Researcher: The target is the Hpt domain protein from Bermanella, possibly one domain of a longer chain: MSSIDQHQMSELKEIMEDDFQDLIDTYLRDTERKLSDIQQALDAGDSQKVGELAHSLKGASANICALPLSELCATLERQGKSNDLQSSPQILQSIQTEYQSVKTALNQL

The starting nanobody, numbered sequentially along its chain, is: QVKLQQSGGGLVQPGGSLRLSCAASESTDGFVYMGWYRQAPGNQRELVATITSKGRTKYADSVKGRFTISRDNAKNTVYLQMNNLEPGDTAVYYCNLFAWSEDEGFQDYWGQGTQVTVSS

Co-folded model of the target and the binder:
Amino acid sequence: MSSIDQHQMSELKEIMEDDFQDLIDTYLRDTERKLSDIQQALDAGDSQKVGELAHSLKGASANICALPLSELCATLERQGKSNDLQSSPQILQSIQTEYQSVKTALNQL
Amino acid sequence: QVKLQQSGGGLVQPGGSLRLSCAASESTDGFVYMGWYRQAPGNQRELVATITSKGRTKYADSVKGRFTISRDNAKNTVYLQMNNLEPGDTAVYYCNLFAWSEDEGFQDYWGQGTQVTVSS
Repeated sequence: MSSIDQHQMSELKEIMEDDFQDLIDTYLRDTERKLSDIQQALDAGDSQKVGELAHSLKGASANICALPLSELCATLERQGKSNDLQSSPQILQSIQTEYQSVKTALNQL
Repeated sequence: QVKLQQSGGGLVQPGGSLRLSCAASESTDGFVYMGWYRQAPGNQRELVATITSKGRTKYADSVKGRFTISRDNAKNTVYLQMNNLEPGDTAVYYCNLFAWSEDEGFQDYWGQGTQVTVSS
């Protein structure tokens, strides 16, 4: 599965027209901020905050048609909600890797 | 959570008019666009009209010139004025809100659906 579903993205681009790049820039800026916040929450052991931030990224990624990234965020969300962060650093690393793929794909649109 | 409450709709003869309304239960500070989709039995949901936060409107070719989307920001409400209705406009109409917030990121909300029936 590609990092971005191009059929769904085509519809979004058609709706937004000239405003599409602003939408993309908002997503990228918001996501980078929240990835930093997730790392800080993990370092503090704050599982509730990890779950909340992951939930937000899950929704945002799904709505920008980045479904593989959204699924990784769902995994981190579940770990935060179950107060079990043992494998969360590895999931966050996977999220950051997939985010770079998404970022590259979005910048080539 | 934001909820979208739709109203309007109903039965109308060909050539008639209806106005659909969709009110958000609370302000969405960063709405990106609102819109209307419709779904007839056996068909996929199709885009009818959208309005972006900057006021840009788009319409499906099949409704252009007959339907008008507008928004009342103070009431968090979007409207679809449907004129010169045709039997092919018969469908369930769904309101859609696509929004962004710092707390929740991008969010996609849908109304409950409103039946529009155009028949003689």

Modeller: Every structure here is computed rather than measured, as is every verdict on whether a change helps binding, harms it or leaves it alone.

Researcher: The first step makes F98S and F106R in the binder's CDR3. Both phenylalanines rest against the target's L23 and N63, and F106 also reaches Y27 and A60, with a backbone hydrogen bond to N63. What happens?

Modeller: The pair is predicted to weaken binding sharply, and no reliable pose emerges. A small polar group and a charged one probably cannot cover this largely nonpolar patch, though the blame cannot be divided between them.

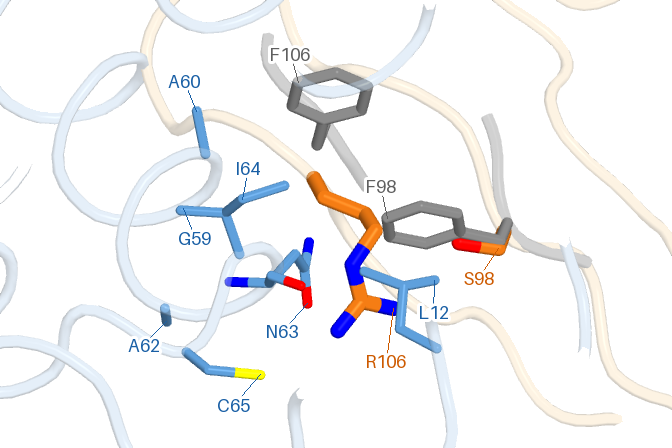
F98S and F106R are overlaid on the earlier pose near the target's A60, N63 and I64, with old side chains gray, new ones orange and target residues blue. Here and below, any dashes link polar atoms that lie close in one sampled model; the discussion ignores those that don't recur across predictions.

Researcher: What about A99S in CDR3? The alanine has no consistent contact with the target.

Modeller: The prediction is essentially unchanged, so the starting design stays. The serine finds no partner either, which probably explains the indifference, although the binder's F106 picks up a contact with the target's I64.

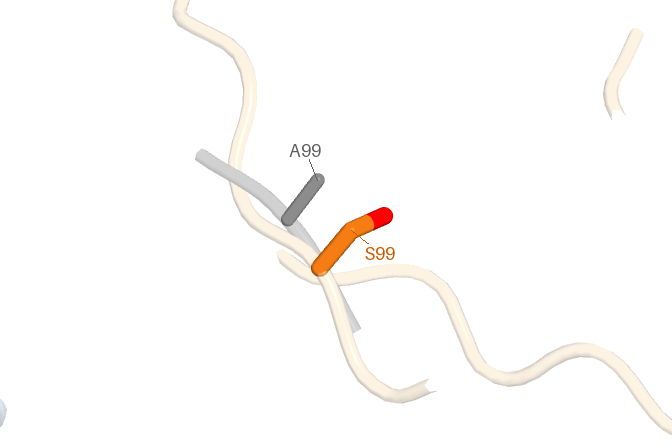
A99S is shown with no target residue close enough to draw.

Researcher: Next come Y33L in CDR1 and W100L in CDR3. The tyrosine lies against the target's I15, the tryptophan against its T26 and D30.

Modeller: This variant ranks lower and has no dependable pose. Leucine keeps hydrophobic character but lacks a flat ring and a polar group, which could matter at either site.

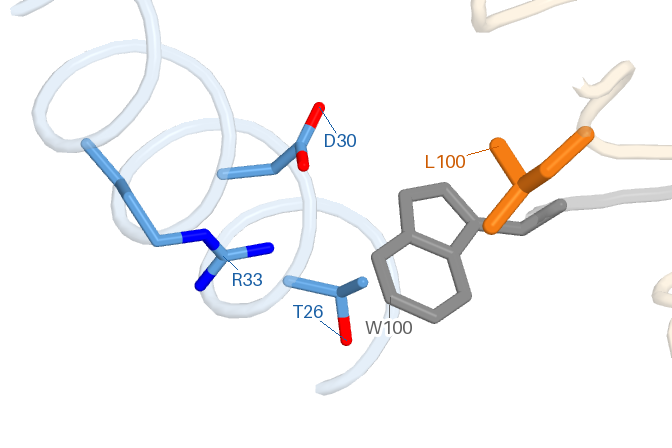
W100L is overlaid on the earlier pose beside the target's T26, D30 and R33.

Researcher: And Y33F alone, at that same contact with the target's I15?

Modeller: It also comes out behind in the prediction, with its placement uncertain. Only the hydroxyl is removed, so that group seems to matter, although contact with I15 does not explain why.

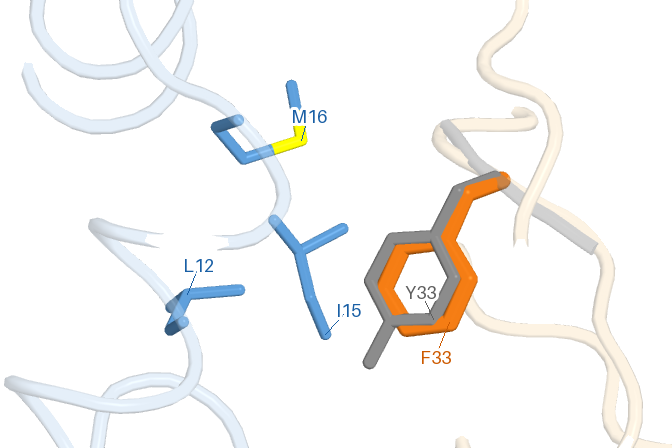
Y33F is overlaid on the earlier pose near the target's L12, I15 and M16.

Researcher: Take V32A in CDR1 with E102V in CDR3. The valine nestles against the target's M16 and L23, while the glutamate's backbone hydrogen-bonds to its K34.

Modeller: The result is expected to be a weaker binder, and its pose is unresolved. Alanine may leave a gap between the hydrophobic residues, or a branched valine may disturb the CDR3 loop. This step cannot separate the two.

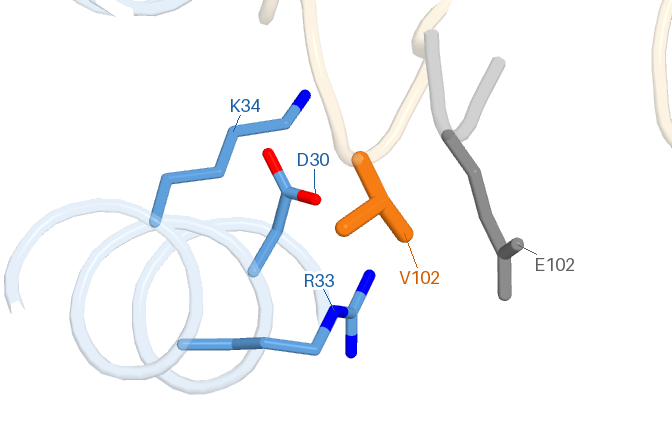
E102V is overlaid on the earlier pose near the target's D30, R33 and K34.

Researcher: How does T52K fare? This CDR2 threonine only grazes the target's I15, M16 and D19.

Modeller: It ranks lower, with no trustworthy pose. Lysine might in principle pair with D19, but a long, charged side chain probably fits poorly beside I15 and M16.

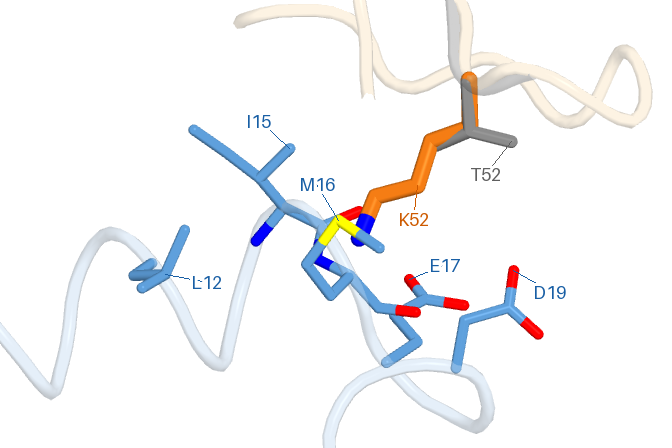
T52K is overlaid on the earlier pose near the target's I15, M16 and D19.

Researcher: Now G105S in CDR3, where the glycine sits at the fringe of the target's K34, S56 and A60.

Modeller: The modelled interface improves, and this becomes the best design so far. The serine hydrogen-bonds to the target's D30, K34 and S56 and rests on A60. In this pose, a small polar residue seems able to reach those partners without crowding them.

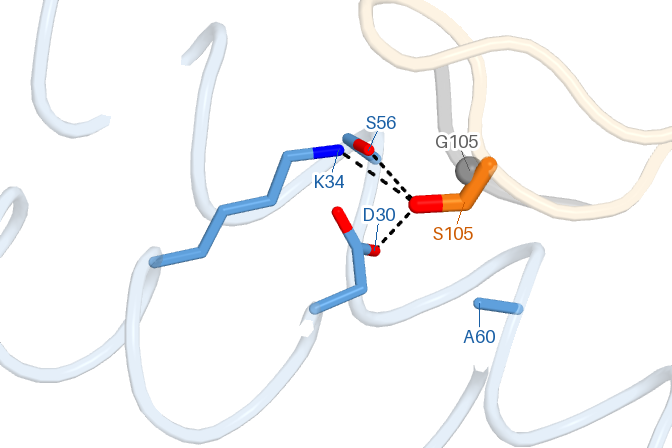
G105S is shown with the target's D30, K34, S56 and A60.

Researcher: With that serine in place, what does the neighbouring E104F do? The glutamate just brushes the target's S56.

Modeller: It is predicted to weaken binding. The phenylalanine only skims the target's K34 and S56, so it probably leaves a hydrophobic ring exposed while giving up a charge near the lysine.

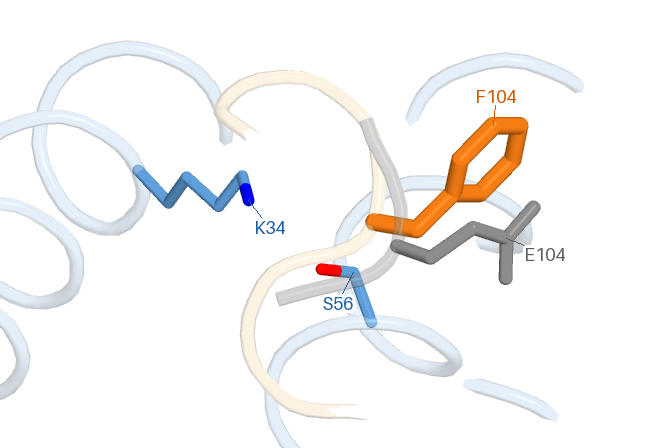
E104F is shown with the target's K34 and S56.

Researcher: The next step combines V32I, T50I and S105E. The valine touches the target's M16 and L23, T50 in CDR2 touches I15, and the serine bonds to D30, K34 and S56.

Modeller: The combination falls behind the best design so far in the prediction and yields no clear pose. The isoleucines may crowd their sites, and glutamate would bring a negative charge near the target's D30. No single cause is isolated.

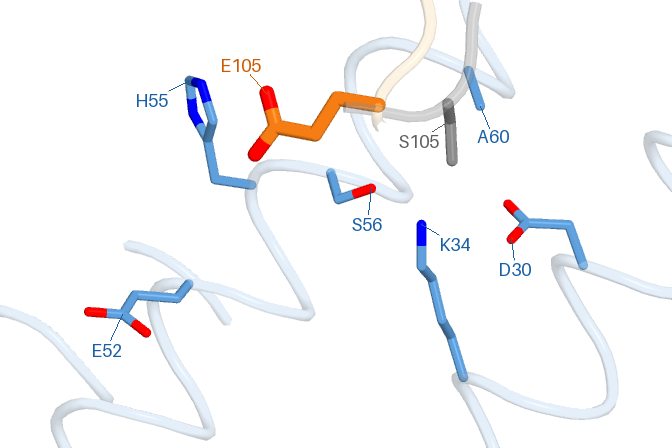
S105E is overlaid on the earlier pose near the target's D30, K34 and S56.

Researcher: What if Y33M replaces the binder's tyrosine against the target's I15?

Modeller: That ranks lower, and the pose is again in doubt. Leucine, phenylalanine and methionine all lack tyrosine's hydroxyl, which suggests that hydrophobic bulk alone is insufficient here.

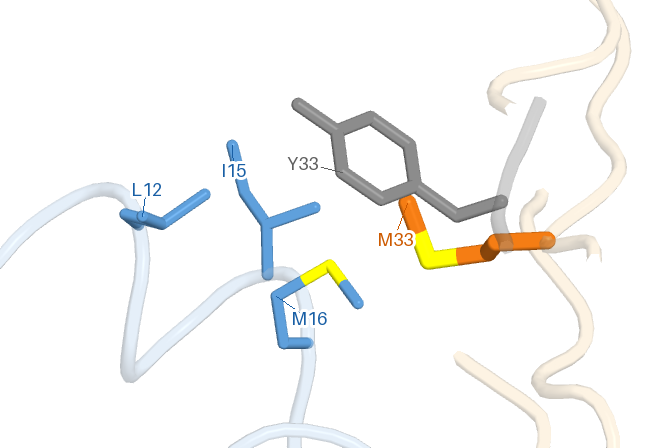
Y33M is shown with the target's L12, I15 and M16.

Researcher: Consider F106G. In the best design so far, this ring touches the target's L23, T26, Y27, A60 and N63, and the backbone bonds to N63.

Modeller: The modelled interface deteriorates severely, leaving no credible pose. Glycine removes the whole side chain and loosens the loop, so this single change suggests that the patch needs filling.

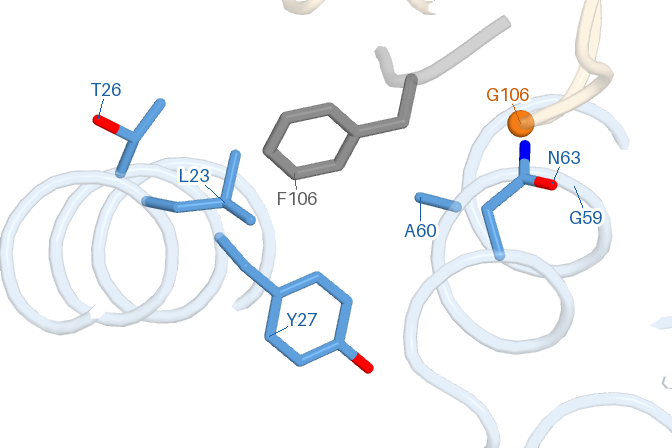
F106G is overlaid on the earlier pose near the target's L23, Y27, A60 and N63.

Researcher: Then K54L and K58H, both in CDR2? K54 forms a salt bridge with the target's D19, and K58 lies along its E14.

Modeller: This is expected to be a much weaker binder, with no settled pose. Leucine cannot make the salt bridge, and histidine is shorter than lysine and mostly neutral. Losing charge opposite this acidic stretch is a plausible cause, but neither position is tested alone.

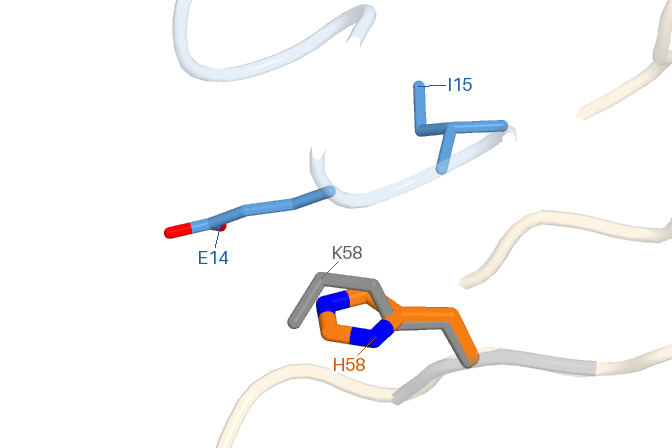
K58H is overlaid on the earlier pose beside the target's E14 and I15.

Researcher: How about S105K with Q107H in CDR3? The serine has its hydrogen bonds to the target's D30, K34 and S56, while the glutamine hardly reaches N63.

Modeller: They rank far lower, and the binder cannot be placed with confidence. Like glutamate, lysine may be too long for position 105, and it could repel the target's K34. The histidine may contribute too.

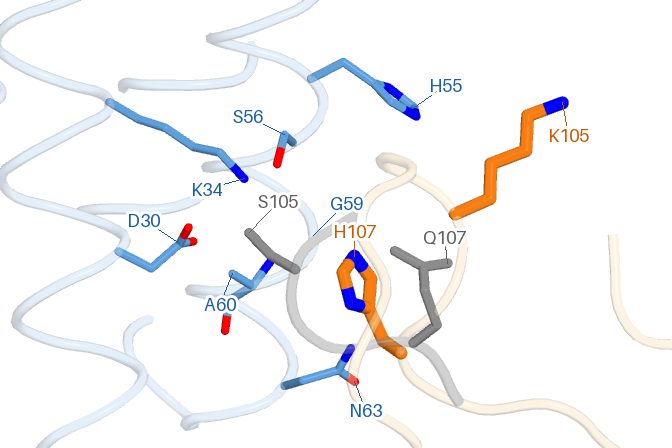
S105K and Q107H are overlaid on the earlier pose near the target's K34, S56 and N63.

Researcher: F106Y adds a hydroxyl to the ring that sits among the target's L23, T26, Y27, A60 and N63. What follows?

Modeller: It is predicted to weaken binding greatly, and no firm pose results. The site probably has no room or bonding partner for a buried hydroxyl, which would also fit the earlier result with the long, polar arginine.

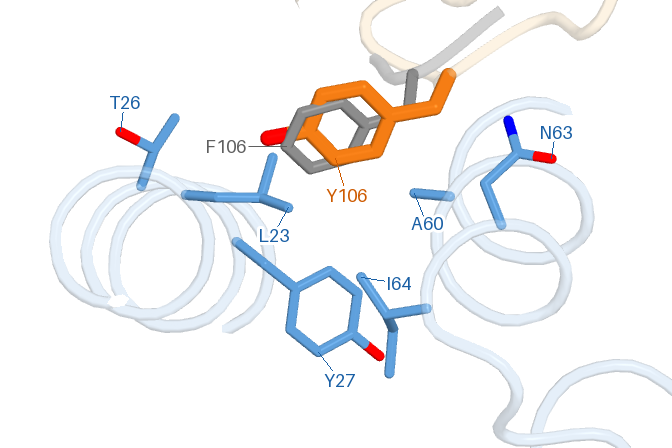
F106Y is shown with the target's L23, T26, Y27, A60 and N63.

Researcher: Next are R56N in CDR2 and D103W in CDR3. The arginine makes a salt bridge to the target's D19, and the aspartate is only marginally in touch with its K34 and S56.

Modeller: The pair comes out behind in the prediction. Asparagine retains just a glancing contact with D19, and tryptophan engages K34 and S56 no more than aspartate does. The lost salt bridge is the likelier cost, though that is not isolated.

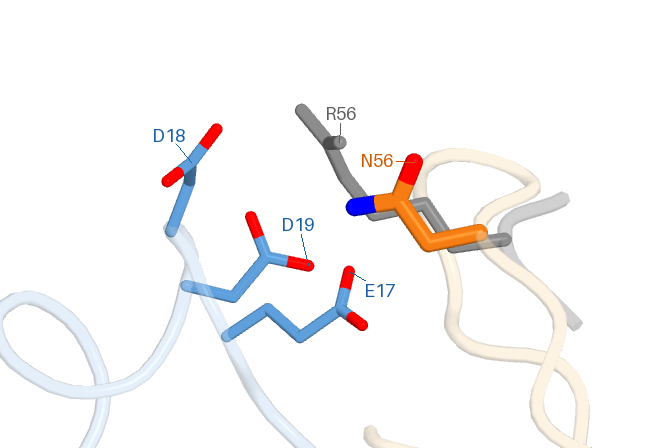
R56N is shown with the target's E17, D18 and D19.

Researcher: And T52L? In the best design so far, this threonine rests on the target's I15.

Modeller: The modelled interface deteriorates. Leucine contacts the target's M16 instead, and the binder's V32 loses its hold on L23. Together with the lysine result, this suggests that larger side chains here disturb the surrounding fit.

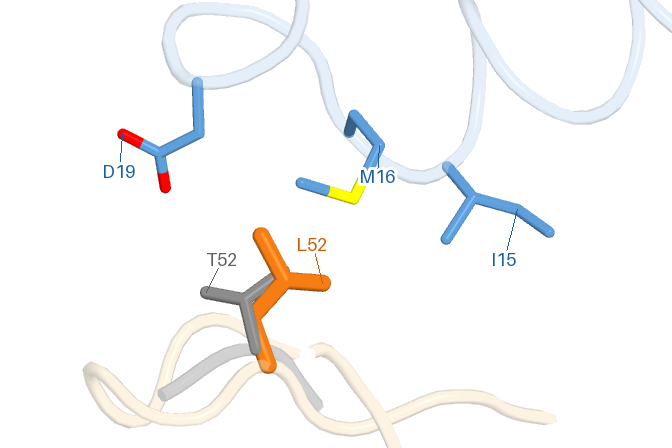
T52L is shown with the target's I15, M16 and D19.

Researcher: Now K58Y, W100Y and F106L together. The lysine lies on the target's E14, the tryptophan on T26 and D30, and the phenylalanine on the patch around L23, Y27 and A60, with its backbone bonded to N63.

Modeller: This ranks far higher and becomes the best design so far. The pose shifts. Y58 hydrogen-bonds to the target's E11 and lies against E11, E14 and I15, while Y100 keeps T26. L106 touches L23, T26 and Y27, and its backbone now bonds to D30, K34 and S56.

Elsewhere, the binder's Y33 gains a hydrogen bond to the target's N63, F98 reaches A60, and the D103 backbone bonds to R33. The binder's Y33 and T50 leave I15, and E102 loses its bond to K34. Leucine may let the loop reseat while keeping the patch covered, and Y58 offers both a broad face and a polar tip. The credit belongs to the changes as a set.

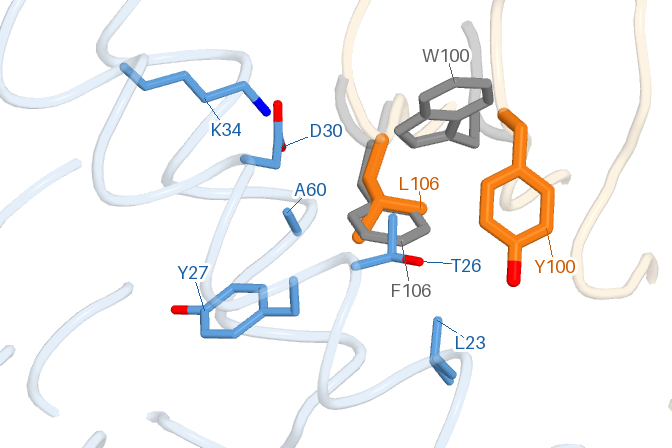
F106L and W100Y are shown near the target's L23, T26, Y27 and D30, with the old binder overlaid on the new pose.

Researcher: On that design, what do G30S and S105G do? The binder's G30 in CDR1 has no stable target contact, and S105 now hydrogen-bonds to the target's D30 and K34.

Modeller: They are predicted to strengthen binding, and both are kept. S30 makes no steady contact, and G105 only skirts the target's D30, R33 and K34. The binder's L106 gains contact with D30 and A60 but leaves L23, and D103 loses its bond to R33. The contacts do not clearly explain the gain. Glycine may suit the shifted loop, or S30 may steady CDR1.

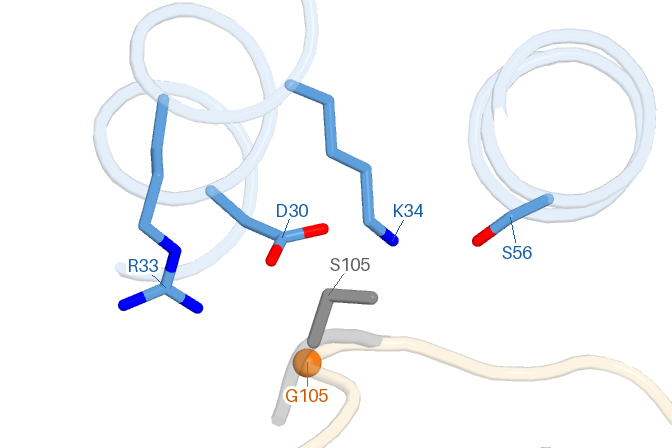
S105G is shown with the target's D30, R33, K34 and S56.

Researcher: Which design is best overall?

Modeller: That one, which carries G30S, K58Y, W100Y and F106L, with position 105 back to glycine. It ranks far above the start, and its interface is predicted with confidence: QVKLQQSGGGLVQPGGSLRLSCAASESTDSFVYMGWYRQAPGNQRELVATITSKGRTYYADSVKGRFTISRDNAKNTVYLQMNNLEPGDTAVYYCNLFAYSEDEGLQDYWGQGTQVTVSS

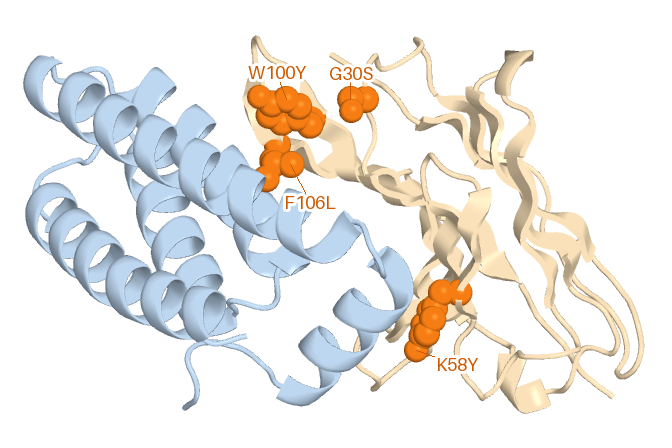
The whole final complex is shown with the target pale blue, the binder pale orange and the side chains that differ from the start as orange spheres.

Researcher: What does this target want from a binder?

Modeller: The predictions favor nonpolar cover on its helices. The binder's V32 meets M16 and L23, F98 meets L23, A60 and N63, and L106 meets T26, Y27, D30 and A60. At 106 they favor leucine in the final setting, or phenylalanine in the earlier one, and disfavor glycine and tyrosine, probably also arginine.

They favor tyrosines that both pack and hydrogen-bond, with the binder's Y33 against M16 and N63, and Y58 against E11, E14 and I15. Y100 covers the target's T26, and compact threonines at 50 and 52 suit I15. The binder's K54 and R56 supply positive charge to the target's D19 and E17. Polar contacts complete the interface, from the L106 backbone to D30, K34 and S56, from Q107 to S56, and from D108 to N63.

The predictions argue against removing the hydroxyl at 33, enlarging 52 or putting a hydrophobic ring at 104. Less certainly, since these come from combined changes, they discourage dropping the charges at 54 and 56 or placing a long, charged residue at 105, where the choice between glycine and serine may depend on the pose.